Tuning a nanobody against a HigA2-like protein

The target is a HigA2-like helix-turn-helix domain-containing protein: MASAVKKLKCGTSMERALNKRAADKVCDGVKKRLRNAIVAEIADKGYTNSEVCSMTCVPSSRVRELKEKQGDGFQLETLLRMAITLKLDVEMVAFWNHDVIKARVKIS

The starting nanobody, numbered sequentially along its chain, is: QLQLVESGGGLVQAGGSMRLSCAASRNINDYRMGWHRQAPGKQRELVAKIDGGTTYYADSVKGRFTISRDNTKNTVYLQMNSLKVEDTAVYYCAALDLYTRDYYWGQGTQVTVSS

Modelled complex:
């Protein structure tokens, strides 16, 4: 739902809720892209959960959770650190297209 | 969406040979194709992969297994020779889209090596 006037400020409780929802949706999309790329790299390189643990400092049980649970419960910072330590090149761009916030993630 | 269907698995005696096939639903030129396997109670492991001009094999299968592809048939193969009981597993075909980094799996085919 879009309002007639949208400002990116600490405003009314309605404005804050709309801003948070929009930002959360973008962040969720970025997290899903990062999670998918991390899982693909692990498979492509044939790493075990223990090897991923050694490279990323993420516990093996959390690596298993990442593979099985679509990355729910992982913070964006954690996913980015994993991508970096697995030596994935990550480009993330957040931008406004008119009054809609969007993000693009490219991983190579 | 890329779909992968494995075939060729079954029962074979130790020392024997078997060839697995993986048919892709579209052209595979821009994919890195691979085979993984998962024995009961173990993590899935990469067995072999192939793209353009390079192949990779796990140490446990080097010299015994050969991955190949036929792009005109959109098919990748795994030739398995000198099979051992420890090669018993479900074998999965996999594909990495080299541009999008999307990763695809087949449903798997059982290979059982009897002594």
């Amino acid at each position: 739902m879009a309002s007639a006037v949208k400002k990116l400020k600490c405003g009314t409780s309605m404005e804050r809720a709309l801003n948070k929802r929009a930002a959360d949706k973008v962040c969720d999309g970025v997290k899903k892209r990062l999670r998918n790329a991390i899982v693909a790299e692990i498979a492509d390189k044939g790493y075990t959960n223990s090897e991923v643990c050694s490279m990323t400092c993420v516990p093996s049980s959390r690596v298993r959770e990442l593979k099985e649970k679509q990355g729910d419960g992982f913070q964006l910072e954690t996913l980015l650190r994993m991508a970096i330590t697995l030596k994935l090149d990550v480009e993330m761009v957040a931008f406004w297209n008119h009054d809609v916030i969007k993000a693009r993630v490219k991983i190579s | 969406q890329l779909q992968l269907v494995e075939s060729g698995g079954g029962l074979v005696q130790a020392g024997g040979s078997m060839r697995l096939s993986c048919a892709a639903s579209r052209n595979i030129n821009d994919y890195r194709m691979g085979w993984h396997r998962q024995a009961p109670g173990k993590q899935r492991e990469l067995v072999a992969k192939i793209d353009g001009g390079t192949t990779y094999y796990a140490d446990s299968v080097k010299g015994r297994f050969t991955i190949s592809r036929d792009n005109t048939k959109n098919t990748v193969y795994l030739q398995m020779n000198s099979l051992k009981v420890e090669d018993t597993a479900v074998y999965y075909c996999a594909a990495l889209d080299l541009y999008t980094r999307d990763y695809y799996w087949g449903q798997g085919t059982q290979v059982t090596v009897s002594s």

Every structure and binding outcome here is computed, and none is measured.

Q: Is a mutant with T to D at position 54 and Y to F at position 103 an upgrade over the starting nanobody?

A: No, it's a predicted downgrade. The binder's T54, in CDR2, has no steady partner, while Y103, in CDR3, rests against A40, A43 and D44 on a target helix. The mutant adds a negative charge, removes the tyrosine hydroxyl and can't be placed reliably on the target. Either mutation could be responsible. The starting design remains the current lead.

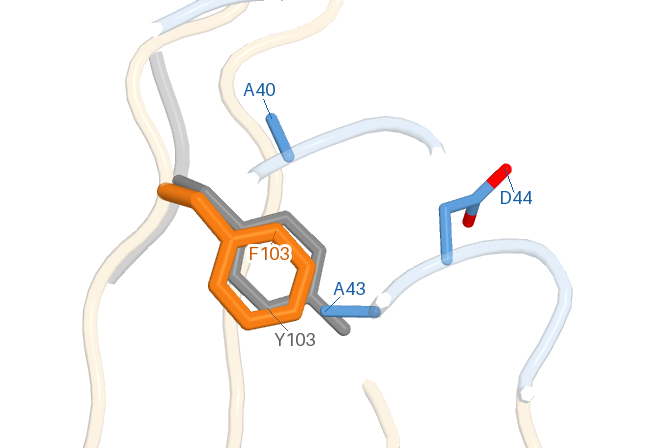
Y to F at position 103 with target A40, A43 and D44, showing the old side chain in gray, the new one in orange and target residues in blue. Only one of the repeated predictions is pictured each time, with dashes for its possible hydrogen bonds; the discussion ignores those that don't recur across predictions.

Q: What is the expected effect of T to S at position 100, R to Y at position 101 and D to E at position 102?

A: They are expected to enhance binding. The binder shifts, giving up the salt bridge from R101 to target E41. Its new Y101 lies against target R33, N36, A37 and I107 and hydrogen bonds to the I107 backbone. Binder positions 100 and 102 had no steady contacts, but S100 now makes a backbone hydrogen bond to target N36, which E102 also brushes.

Elsewhere, binder L46 and Y103 gain packing and a hydrogen bond, respectively, with target D44. Binder R32 and H36 lose their packing against target D44 and A43, and binder Q43 loses its hydrogen bond to target N49. An aromatic ring spanning the target's helix and strand plausibly outweighs those losses, though no single mutation can take the credit. This mutant becomes the current lead.

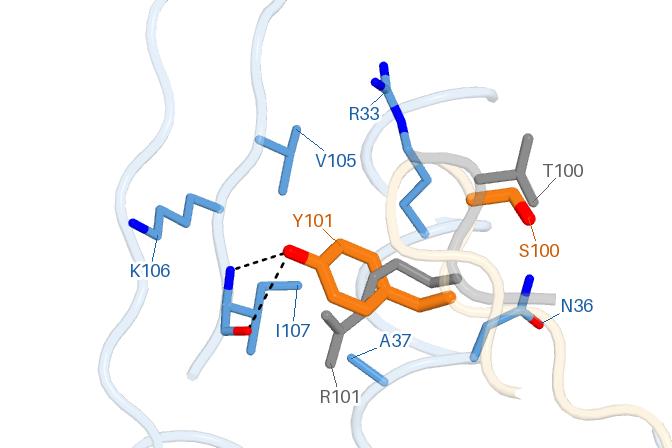
R to Y at position 101 and T to S at position 100 with target R33, N36, A37 and I107, the old binder overlaid on the new pose.

Q: With Y to R at position 101, E to D at position 102 and Y to H at position 103, is the mutant a better binder than the current lead?

A: No, it's predicted to be a much poorer binder. It gives up the ring that reaches target I107, along with the tyrosine that touches target A40 and hydrogen bonds to D44. Binder position 102 stays acidic, so losing the tyrosines seems the likelier cause, but there is no dependable bound structure to check.

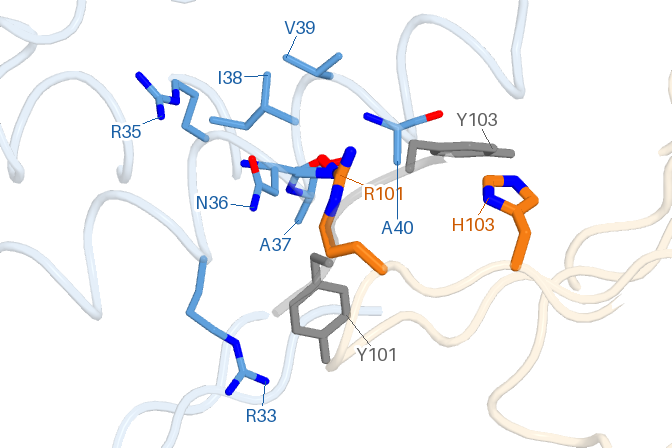
Y to R at position 101 and Y to H at position 103 with target R33, N36, A37 and A40.

Q: Would Y to K at position 103 make a stronger or weaker binder?

A: Much weaker, by prediction. Lysine might look like a natural partner for the target's acidic D44, yet no convincing complex emerges. A flexible, charged chain is probably a poor substitute for the ring against the small, nonpolar A40 of the target.

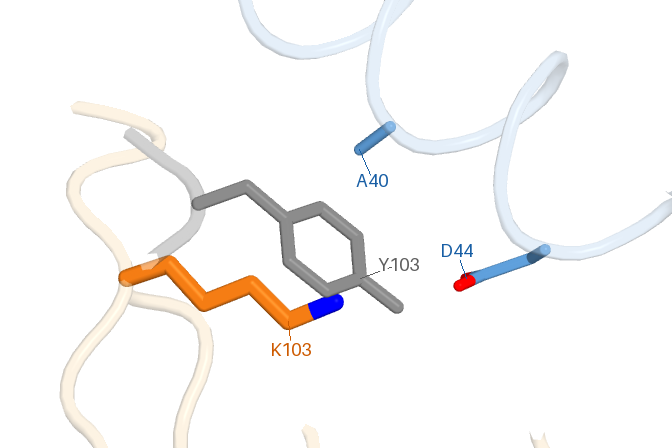
Y to K at position 103 with target A40 and D44.

Q: Do S to T at position 100 and Y to L at position 103 disrupt association with the target?

A: No, association is predicted to improve. The binder's T100 keeps the hydrogen bond to target N36, a backbone interaction available to either residue. Its L103 stays against target A40 but gives up the tyrosine's packing and hydrogen bond with D44. A compact nonpolar side chain may suit this spot, although the contacts don't explain the gain or separate the mutations. Both carry forward into the current lead.

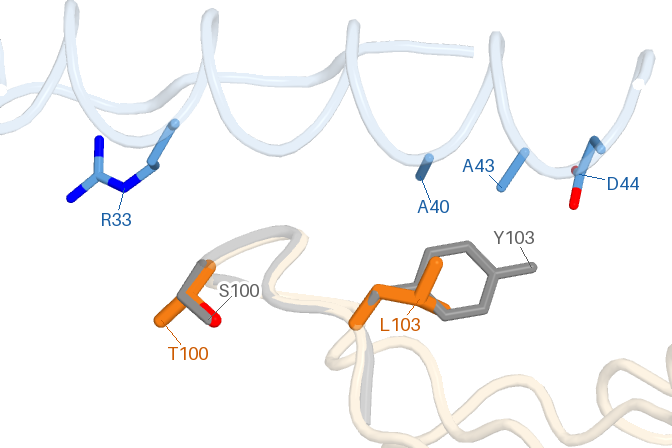
Y to L at position 103 and S to T at position 100 with target R33, A40, A43 and D44.

Q: Is the combination of K to H at position 49, Y to T at position 101 and L to M at position 103 an upgrade?

A: No, it's a large predicted downgrade, with no trustworthy binding arrangement. The binder's K49, in CDR2, forms a salt bridge with target D44 that a shorter, mostly neutral histidine is unlikely to keep. Threonine is too small to cover the patch under Y101, which now includes target K106, and methionine puts a more flexible chain by target A40. Any of these could contribute.

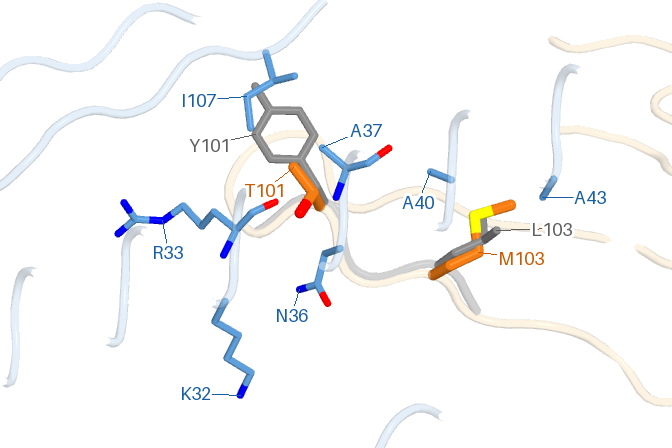
Y to T at position 101 and L to M at position 103, overlaid on the earlier pose with target R33, N36, A37, A40 and I107.

Q: What should we expect from R to D at position 32?

A: It is expected to diminish binding sharply. The binder's R32, in CDR1, joins K49 in pairing with target D44. Aspartate reverses the charge, presumably turning a salt bridge into repulsion, and the mutant finds no clear place on the target.

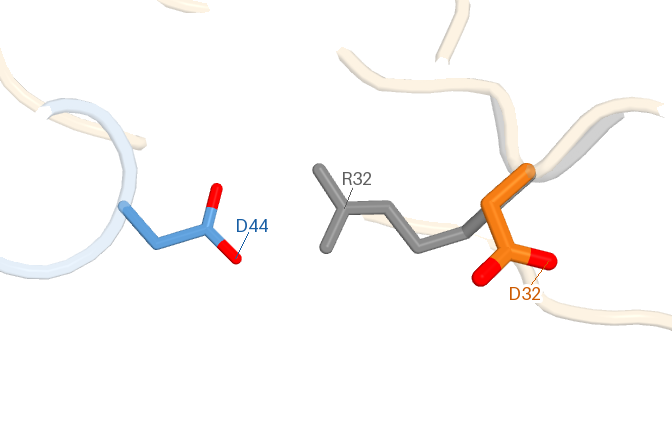
R to D at position 32, overlaid on the earlier pose with target D44.

Q: Is the version with Y to S at position 99 and Y to R at position 101 a better binder than the current lead?

A: No, it's modelled as a far poorer one. Binder Y99 hydrogen bonds to target R33, whereas S99 has no lasting contact. Binder R101 returns to its salt bridge with target E41 and touches I107 and S108, leaving the R33, N36 and A37 patch.

The whole binder shifts, recovering some starting contacts but losing the T100 bond to target N36 and the L46 contact with target D44. The E41 salt bridge appears to belong to a less favorable arrangement.

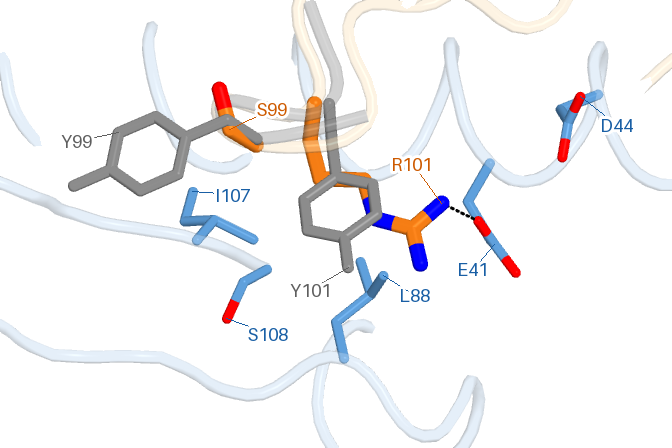
Y to R at position 101 and Y to S at position 99 with target E41, I107 and S108, the old binder overlaid on the new pose.

Q: Does Y to D at position 99 give a stronger or weaker binder?

A: Stronger, according to the prediction. Where the tyrosine offers a hydrogen bond to target R33, the binder's D99 makes both a salt bridge and a backbone hydrogen bond with it. This is the only mutation, so matching the arginine's positive charge is the likely explanation. D99 joins the current lead.

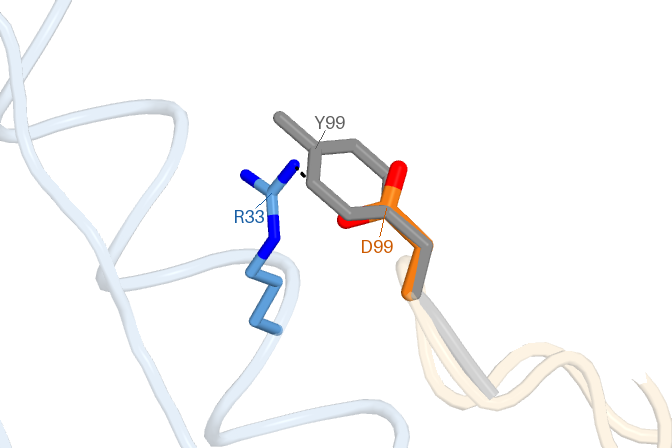
Y to D at position 99 with target R33.

Q: Do R to P at position 32 and D to S at position 99 disrupt association?

A: Yes, severe disruption is predicted, and the bound arrangement becomes uncertain. Neutral replacements can't maintain the salt bridges from binder R32 to target D44 and from binder D99 to target R33. Proline may also distort CDR1 by restricting its backbone.

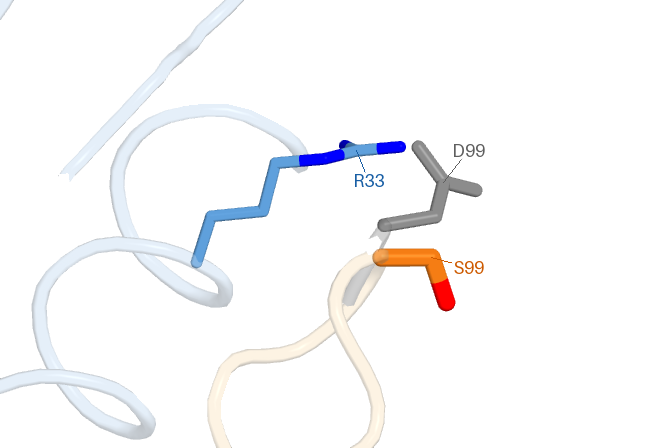
D to S at position 99, overlaid on the earlier pose with target R33.

Q: Is L to W at position 103 an upgrade over the current lead?

A: No, it's a steep downgrade in predicted binding. The binder's leucine sits against target A40, while the tryptophan mutant has no reliable fit. Tyrosine is accommodated here in earlier designs, so a ring can be tolerated, but tryptophan's fused rings may be too bulky so close to the helix.

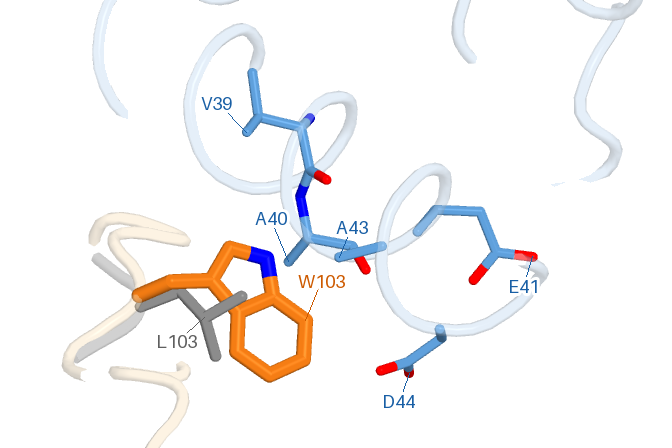
L to W at position 103, overlaid on the earlier pose with target A40, A43 and D44.

Q: What is the expected effect of R to E at position 32, L to D at position 96 and D to A at position 99?

A: They are expected to diminish binding greatly. Glutamate puts a like charge by target D44, and alanine can't form the salt bridge to target R33. Binder L96 only grazes target A40, but aspartate there brings a charge toward a nonpolar spot. No credible complex results, and the blame can't be divided among the mutations.

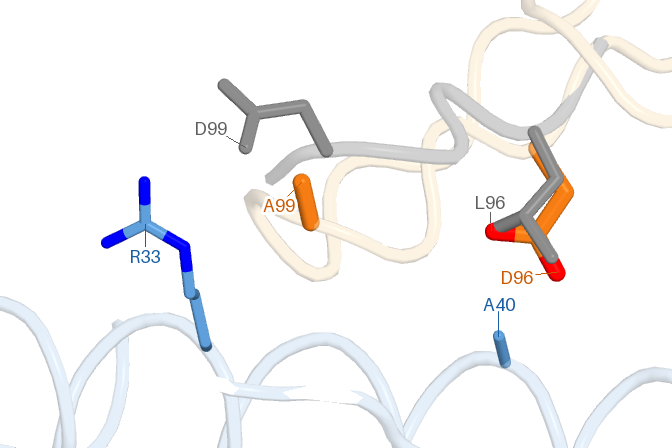
D to A at position 99 and L to D at position 96, overlaid on the earlier pose with target R33 and A40.

Q: Does T to Y at position 100 make a better binder than the current lead?

A: No, it's predicted to be far poorer. The binder's Y100 keeps the backbone hydrogen bond to target N36 and adds packing against target R33, but neighboring D99 loses its salbridge partner in that same arginine. The ring seems to interfere with the charge pair, so the added contact may cost a more valuable one.

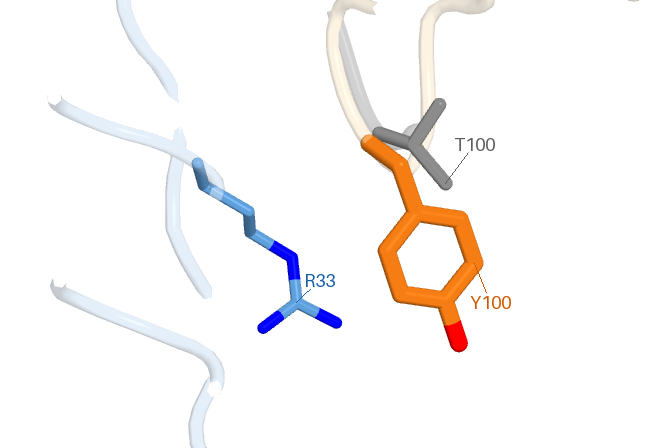
T to Y at position 100 with target R33.

Q: Would Y to L at position 101 leave the binder stronger or weaker?

A: Much weaker, in the computed result. Binder Y101 stretches across target R33, N36, A37, K106 and I107 and hydrogen bonds to the I107 backbone. Leucine has neither the flat ring nor the hydroxyl, and the mutant's position on the target is unresolved. Being hydrophobic is apparently not enough here.

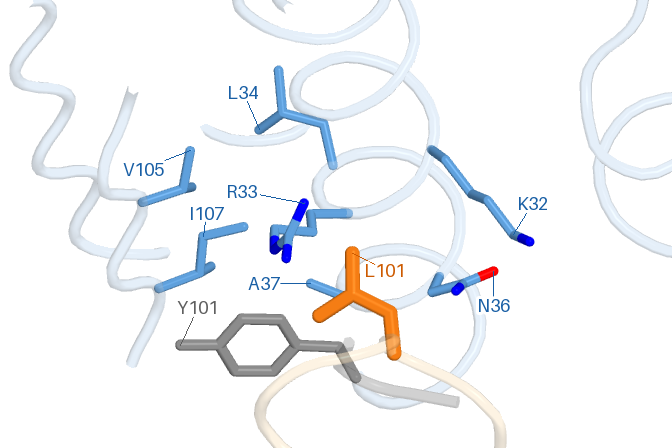
Y to L at position 101, overlaid on the earlier pose with target R33, N36, A37 and I107.

Q: Do D to P at position 99, Y to A at position 101 and E to D at position 102 disrupt association?

A: Yes, modelled association suffers badly. The binder sits differently, with P99 making a backbone hydrogen bond to target R35 and A101 touching target V39 and K67. Its D102 loses the glancing contact that E102 has with target N36. The new contacts appear to be poor compensation for the R33 salt bridge and the broad tyrosine footprint.

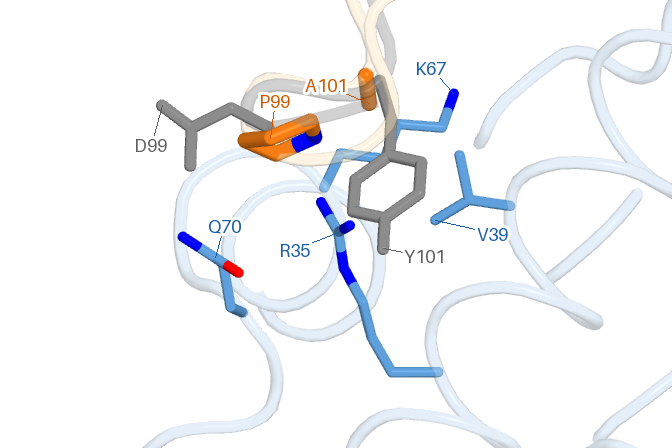
Y to A at position 101 and D to P at position 99 with target R35, V39 and K67, the old binder overlaid on the new pose.

Q: Is Y to H at position 101 an upgrade?

A: No, it's a major predicted downgrade. The binder's H101 still lies against target N36, A37 and I107 and even keeps the hydrogen bond to the I107 backbone, but it no longer reaches target R33 or K106. That suggests the larger, less polar tyrosine ring matters in its own right.

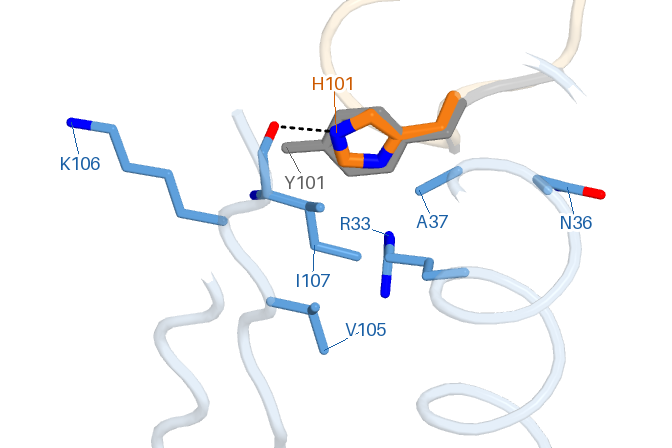
Y to H at position 101 with target R33, N36, A37, K106 and I107.

Q: How is R to G at position 32 expected to affect binding?

A: It is expected to reduce binding greatly. Glycine removes the side chain that pairs with target D44, leaving no well-defined complex. Unlike aspartate, it adds no repelling charge, so losing the arginine seems damaging enough, though a floppier CDR1 could contribute.

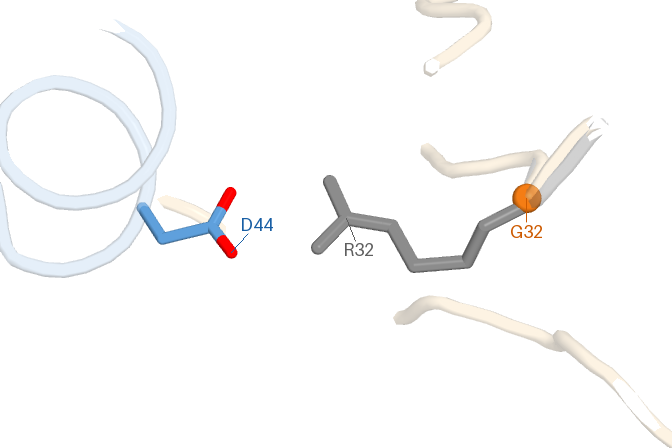
R to G at position 32, overlaid on the earlier pose with target D44.

Q: Is the mutant with K to L at position 49 and D to Y at position 99 a better binder than the current lead?

A: No, it's predicted to be much poorer, and where it would sit is unclear. Leucine can't form a salt bridge with target D44, nor tyrosine with target R33. An earlier lead sits on the target with Y99, which hints that losing the binder's K49 is an important part of the damage.

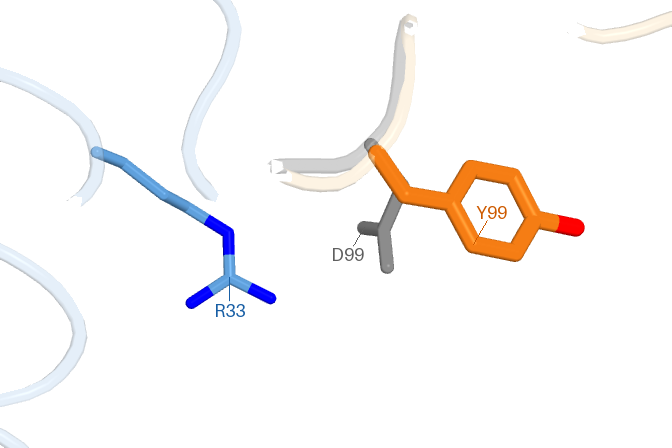
D to Y at position 99, overlaid on the earlier pose with target R33.

Q: Would K to H at position 49, on its own, give a stronger or weaker binder?

A: Far weaker, the prediction says. The binder's K49 forms a salt bridge with target D44, while H49 makes no consistent contact with the target. Histidine probably lacks both the reach and the charge, and keeping the binder's R32 does not make up for it.

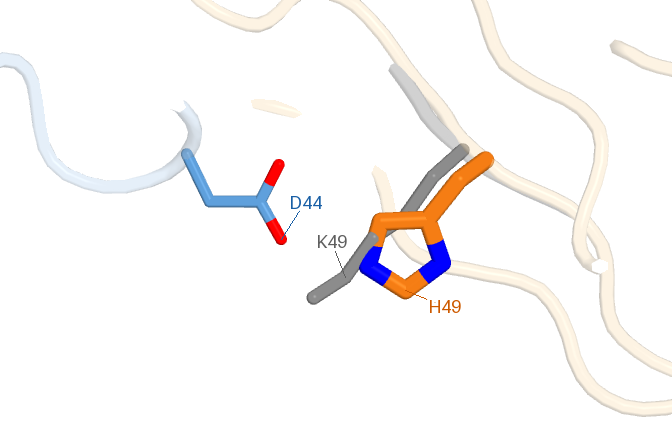
K to H at position 49 with target D44.

The best design overall carries Y to D at position 99, R to Y at position 101, D to E at position 102 and Y to L at position 103, with position 100 back at its original threonine. It is predicted to bind far better than the start, through a confidently modelled interface. Its sequence is: QLQLVESGGGLVQAGGSMRLSCAASRNINDYRMGWHRQAPGKQRELVAKIDGGTTYYADSVKGRFTISRDNTKNTVYLQMNSLKVEDTAVYYCAALDLDTYELYWGQGTQVTVSS

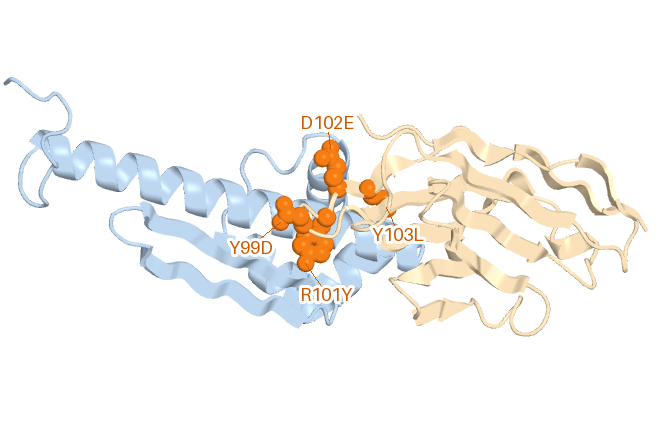
The final complex, with the target in pale blue, the binder in pale orange and side chains that differ from the start as orange spheres.

The predictions favor a binder that matches the charges at both ends of a stretch of target helix. Target D44 calls for long, positive side chains at binder positions 32 and 49, here arginine and lysine, while target R33 pairs well with aspartate at binder position 99.

Between those charges, they favor tyrosine at binder position 101, spanning the helix and the strand at target K106 and I107, and a medium-sized nonpolar residue, leucine, at position 103 against target A40. A small residue at binder position 100 leaves its backbone to bond with target N36 without upsetting D99. Framework residues Q43 and L46 add packing against target T48 and D44, though neither is tested by mutation, and the binder's E102 has no demonstrated role of its own.

The predictions argue against removing or reversing the positive charges facing target D44, replacing the binder's Y101 even with histidine or leucine, putting lysine or tryptophan at position 103, and crowding target R33 with a bulky ring at position 100.